The starting design is a 114-residue nanobody modelled against ferredoxin–NADP(+) reductase from Dinophyceae, with all three CDR loops resting on a helix and the strands and loops beside it. The structures and outcomes described here come from a structural model, so they are plausible predictions that have not been checked by experiment.

Target sequence, possibly a single domain of the enzyme: MITGPTGAEMLLPDDPEANIVMLATGTGIAPMRSYMRLLFNDKVGANADGSRKFKGLAWLFMGVPFAKSLLYDDEHTEYKSKYPDQFRFDYAVSREEKNAAGQKMYIQTKMAEYAEELWELMQNPKTHVYMCGLKGMEAGMAECFGPIAEKAGMDWLDFAKTMKKADRYHVEVY

Starting nanobody sequence: QVQLVESGGGLVQAEGSLRLSCLVSGDVPNIISIGWYRQAPGKQREFVARIFDDGSTQYADSVRGRFTISKDNSKKTLYLQMGSLQPEDTAVYYCRLFTARVYWGQGTQVTVSS

This is the structural model for those sequences.
Amino acid sequence: MITGPTGAEMLLPDDPEANIVMLATGTGIAPMRSYMRLLFNDKVGANADGSRKFKGLAWLFMGVPFAKSLLYDDEHTEYKSKYPDQFRFDYAVSREEKNAAGQKMYIQTKMAEYAEELWELMQNPKTHVYMCGLKGMEAGMAECFGPIAEKAGMDWLDFAKTMKKADRYHVEVY
Amino acid sequence: QVQLVESGGGLVQAEGSLRLSCLVSGDVPNIISIGWYRQAPGKQREFVARIFDDGSTQYADSVRGRFTISKDNSKKTLYLQMGSLQPEDTAVYYCRLFTARVYWGQGTQVTVSS
């Protein structure tokens, strides 16, 4: 059983075909690291015949102020190398990076570069979002997905509520 | 390696019909969605239709009611049935597969004459 920083229950889904979006800032990377080990560790994540239990996509977004705060990069790189069809990760380094419009690269700023793909992924009912970190992360999600939801004739806050009710949207912010 | 090969494009008169096919070959990981995009000359590539791994579908407003997306898993083929075609539907139509990555086909030309 893996829980967030507060000990709240934030379990991975039982469905091996689920897609897992992990959004982490600060110490929120720690529970995400535990998830990635459950999904991709050669022993824990394998069936008796050696095949991998997890069959979906796992996508990590990690936001930090400085590159020196990017914990576990070697593990992320290894998982990407071993499982390129199942693992993606993207970093946002807010005090060292800016987007093309000159905005600091906060986690939502990096996610906006993939907004169409992320929005499409969340439309899949097998997709789960796990968010752990600083309180501003939820406002950041509205900033990132508000416009694309509106273009689709939807409201992001309403959509996020439907995901929460379906146990597909999990938040541990502090 | 994953390959997507579109076929079924061509010249058709307004109000006509075409069926596009996209053959998916190679070792394909779990699919999030597969669909069709199109690009008219001088315009950006735009979404047309997609089907998710659970069978649910989405359509662009401009094609809803006229186009039908479907797939045949046994033939590894995605289809787009296009009806009531208009000159503004003229474009190169691309098959797009979304997994951990995005894959594109080379496209098939559809030309609708008035």

Residues are numbered sequentially along each chain, without an antibody numbering scheme. On the target helix, E120 forms salt bridges with binder R50 and R96 and a hydrogen bond with binder S33. Binder F98 lies across target E117, E120 and L121, and binder I32 rests against target L57 and L121. CDR2 meets the end of the helix and the following loop, from target Q123 to K126. Binder P29 and A100 both touch target D85, in another loop. This design is the initial baseline, and a variant replaces the baseline only if it ranks higher.

The A100Y mutation in CDR3 is predicted to impair binding. The alanine sits against target D85, and its backbone hydrogen-bonds to target R88. With tyrosine, the model finds no reliable placement for the nanobody, which suggests that there is too little room for an aromatic ring.

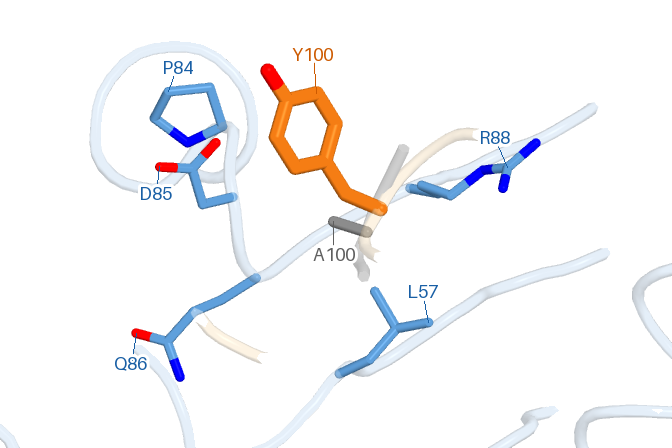
A100Y is shown near target L57, D85 and R88, with the old side chain in gray, the new one in orange and target residues in blue. Each close-up shows one of several predicted models, with close polar atoms joined by dashes; some don't hold up in repeat predictions, and the text doesn't count them.

With N30S in CDR1, the modelled interface improves. Both asparagine and serine hydrogen-bond to the backbone of target K55, so the contacts at this position do not explain the gain. The shorter serine may make the same bond with less loss of side-chain freedom. N30S joins the baseline.

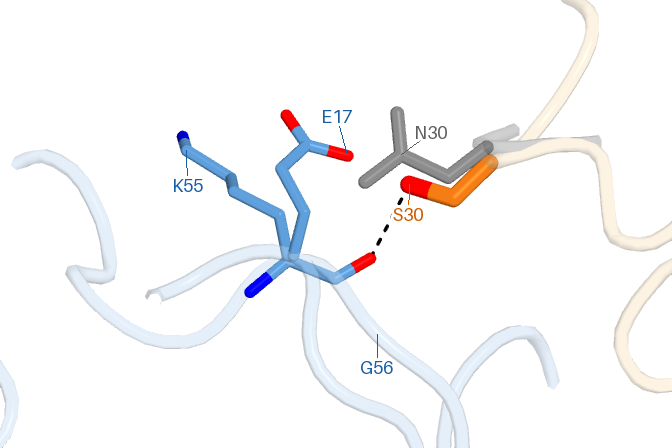
N30S is shown with target E17, K55 and G56.

R50N, in CDR2, is predicted to be strongly deleterious. The arginine lies along target E120 and pairs with its carboxylate, whereas the asparagine variant has no well-defined binding mode. Asparagine is both shorter and uncharged, and probably cannot replace either interaction.

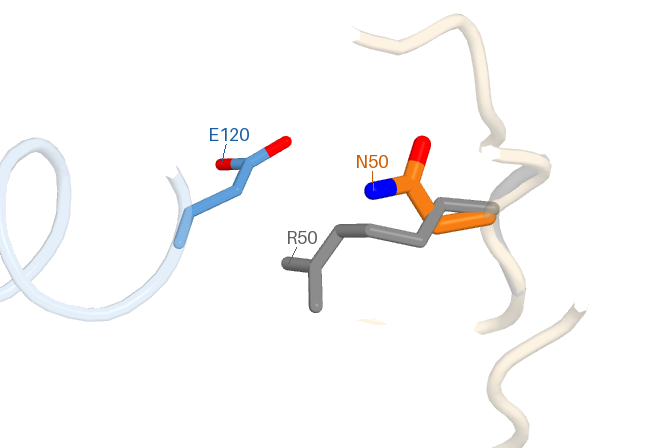
R50N is shown beside target E120, with the variant superimposed on the earlier design's pose.

The A100R variant comes out far behind in the prediction. Where alanine allows a close approach to target D85 and a backbone hydrogen bond to R88, arginine leaves the nanobody's position uncertain. A positive charge might seem to suit D85, but the long side chain probably does not fit, and it may also be repelled by target R88.

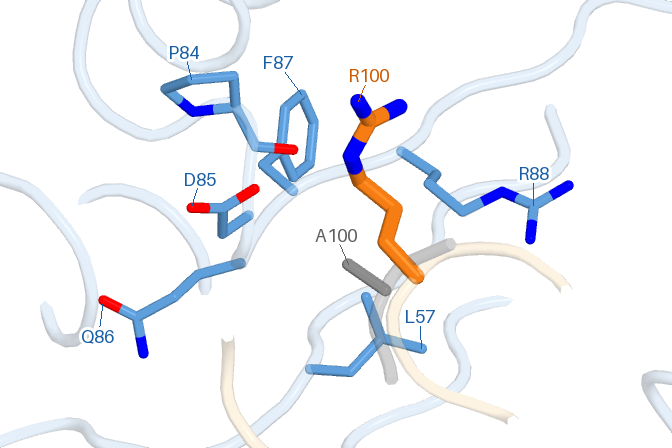
A100R is shown with target L57 and the segment from P84 to R88.

In CDR1, I32E is predicted to weaken binding greatly. In the current baseline, the isoleucine contacts target L121 and its backbone hydrogen-bonds to target N124. The glutamate variant cannot be placed with confidence. A likely reason is the cost of stripping water from a carboxylate and setting it against a leucine, on a helix that is already acidic.

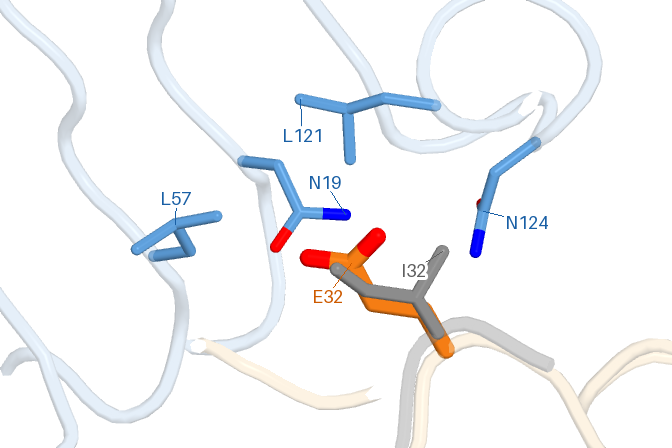
I32E is shown among target N19, L57, L121 and N124, with the variant superimposed on the earlier design's pose.

D54A, in CDR2, is predicted to be beneficial. The aspartate rests on target P125, while the alanine makes no consistent contact with the target. The gain may therefore come from what is removed: a negative charge held against a nonpolar proline ring, with no salt bridge to compensate. The baseline now carries N30S and D54A.

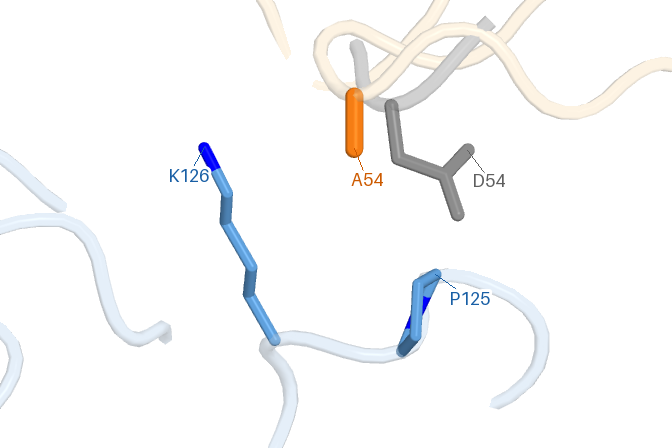
D54A is shown next to target P125 and K126.

On this updated baseline, A100R is again predicted to be strongly deleterious. The alanine's contacts with target D85 and R88 once more give way to a complex with no dependable arrangement. The CDR2 mutation does not rescue arginine here, which is consistent with a local problem of fit in CDR3.

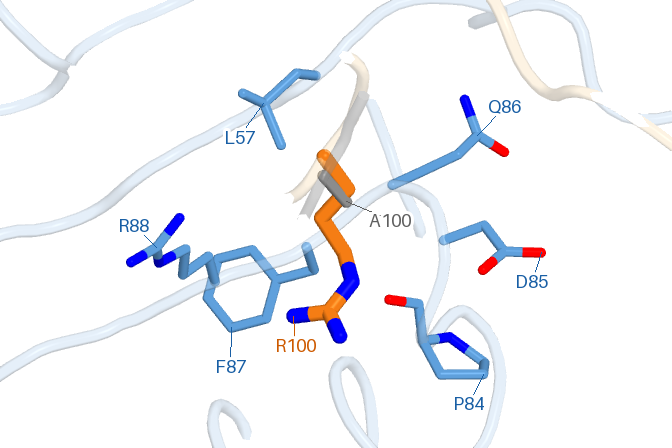
A100R is shown with target L57, P84, D85, Q86, F87 and R88.

With R50K, the modelled interface deteriorates sharply. Lysine keeps both the packing and the salt bridge with target E120, but contacts disappear elsewhere. Binder D53 and the backbone of binder I32 lose their hydrogen bonds to target N124, and D53 no longer lies against target K126. Charge alone thus appears insufficient. The flat guanidinium group of arginine may hold E120 in a geometry that keeps neighbouring contacts aligned.

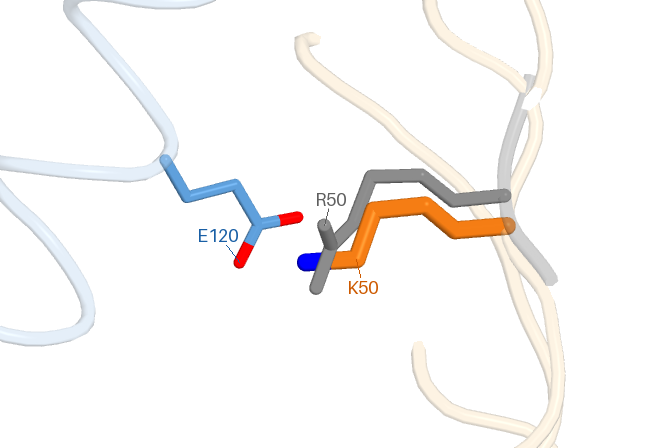
R50K is shown beside target E120.

The CDR3 mutation R101L is predicted to weaken binding. In this baseline the arginine forms a salt bridge with target D85, whereas leucine only grazes target P84. So small a nonpolar contact probably does not repay the loss of the charge pair.

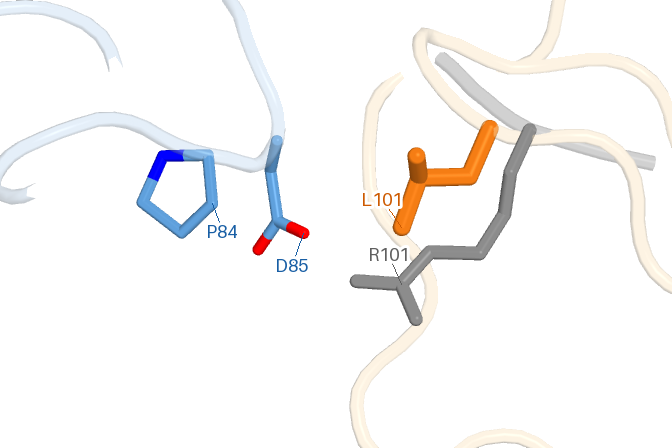
R101L is shown with target P84 and D85.

F52M, in CDR2, comes out far behind the baseline in the prediction. The phenylalanine ring lies against target Q123 and N124 at the end of the helix, while methionine makes only glancing contact with these residues and E120. Binder V102 gains a contact with target E117, and binder D53 is no longer close to the like charge of target E17. However, the hydrogen bonds from binder I32 and D53 to target N124 are lost. The rigid ring may brace this region in a way that a flexible chain cannot.

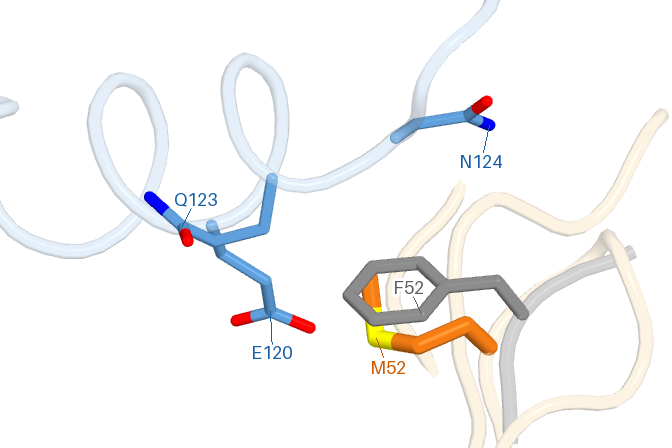
F52M is shown with target E120, Q123 and N124.

At the adjacent position, D53G is predicted to impair binding severely. The aspartate hydrogen-bonds to target N124 and lies against target K126 in a salt bridge, although it is also near the negative charge of target E17. Glycine keeps no lasting contact. The losses also spread: binder I32 loses its backbone hydrogen bond to N124, binder F52 its packing against N124, and binder F98 its packing against target L121. The aspartate's favorable interactions seem to outweigh any repulsion, and glycine may loosen the loop as well.

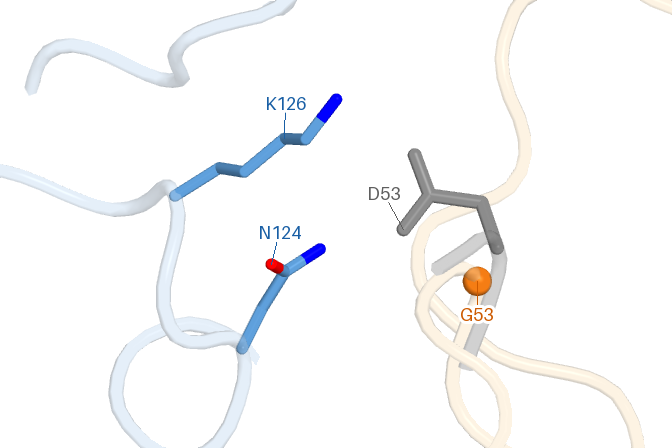
D53G is shown with target N124 and K126.

The R50Y variant is predicted to weaken binding greatly. Tyrosine still touches target E120, but the salt bridge made by arginine is gone. Filling the space with a large neutral side chain is apparently no substitute for pairing with the carboxylate.

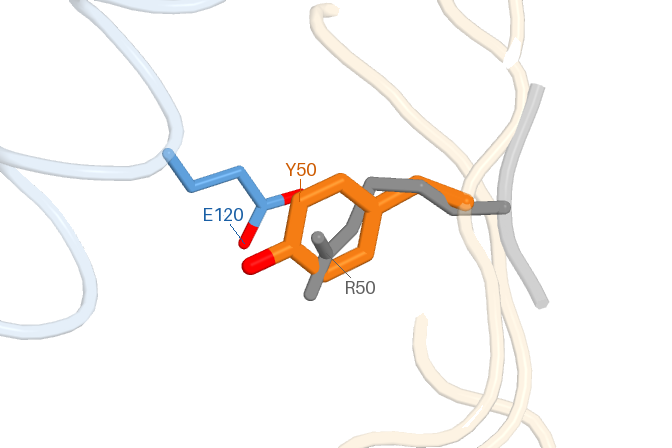
R50Y is shown beside target E120.

S56N, in CDR2, is predicted to strengthen binding. The serine has no persistent contact with the target, whereas asparagine hydrogen-bonds to the backbone of target Q123 and rests against P125. Binder A54 now touches P125 too. The longer amide side chain seems to span a gap that serine cannot, settling CDR2 onto the end of the helix. S56N is carried forward with N30S and D54A.

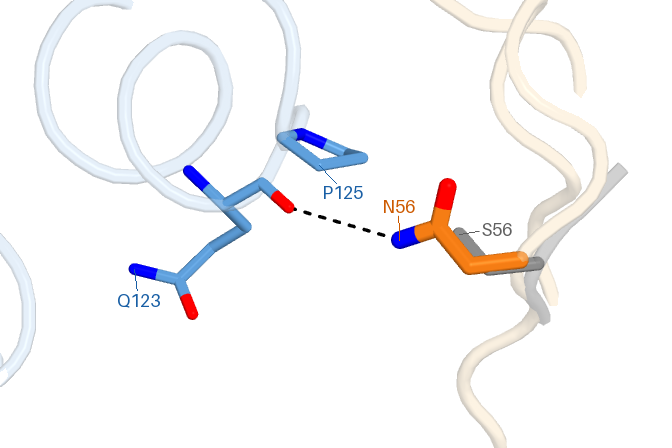
S56N is shown with target Q123 and P125.

With R96W in CDR3, the modelled interface deteriorates severely. The arginine forms a salt bridge with target E120, and the tryptophan variant yields no trustworthy bound position. Lost charge, added bulk or both may be responsible. Binder R50 is still present but does not appear to compensate.

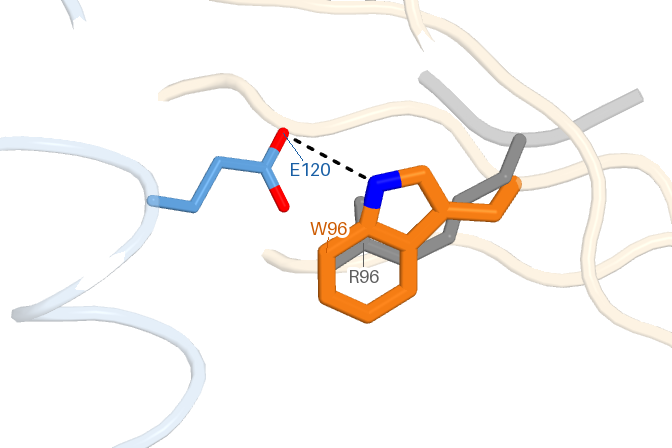
R96W is shown beside target E120.

R50H comes out far behind in the prediction. Histidine stays in contact with target E120 and hydrogen-bonds to it, but does not reproduce the salt bridge. Taken with the asparagine, lysine and tyrosine variants, this suggests that the position depends on arginine's combination of reach, charge and hydrogen-bonding geometry.

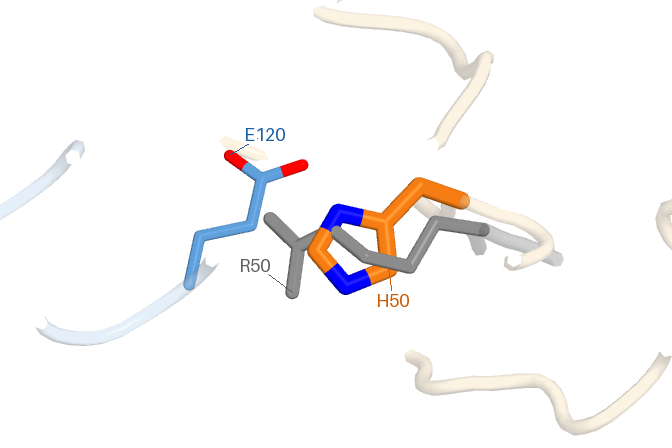
R50H is shown beside target E120.

The best design overall carries N30S, D54A and S56N. It comes out far ahead of the starting design in the prediction, and its interface is modelled with confidence.

Final nanobody sequence: QVQLVESGGGLVQAEGSLRLSCLVSGDVPSIISIGWYRQAPGKQREFVARIFDAGNTQYADSVRGRFTISKDNSKKTLYLQMGSLQPEDTAVYYCRLFTARVYWGQGTQVTVSS

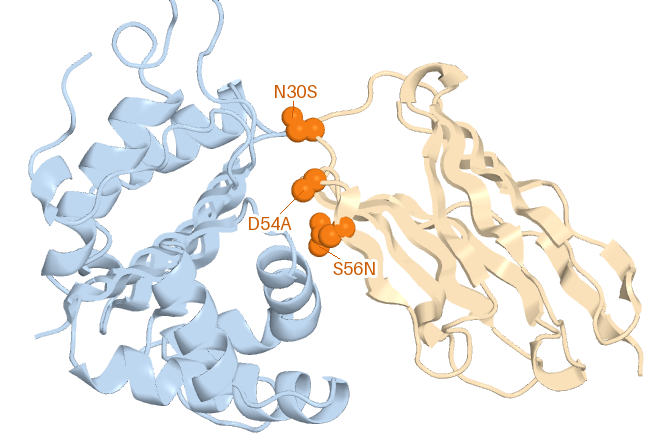
The final complex is shown with the target in pale blue, the binder in pale orange and the side chains changed by N30S, D54A and S56N as orange spheres.

Against this target, the predictions favor a binder built around target E120, with arginines at binder positions 50 and 96 and a hydrogen bond from S33. Next to this charged centre, they favor a hydrophobic side chain at binder position 32 against target L57 and L121, an aromatic ring at 52 against target Q123 and N124, and an aspartate at 53 for target N124 and K126. Binder F98 also covers the helix, although neither it nor S33 is tested by mutation. Arginine is preferred to leucine at binder position 101, even though its salt bridge with target D85 is not a feature of every model.

The predicted gains lie around this core: a small polar serine at binder position 30 for the backbone of target K55, an uncharged alanine at 54 beside target P125, and an asparagine at 56 that reaches the backbone of target Q123. The predictions disfavor bulky side chains at binder position 100, a negative charge at 32, methionine at 52 and glycine at 53. They also argue against replacing either arginine that pairs with target E120, even by a change as conservative as R50K.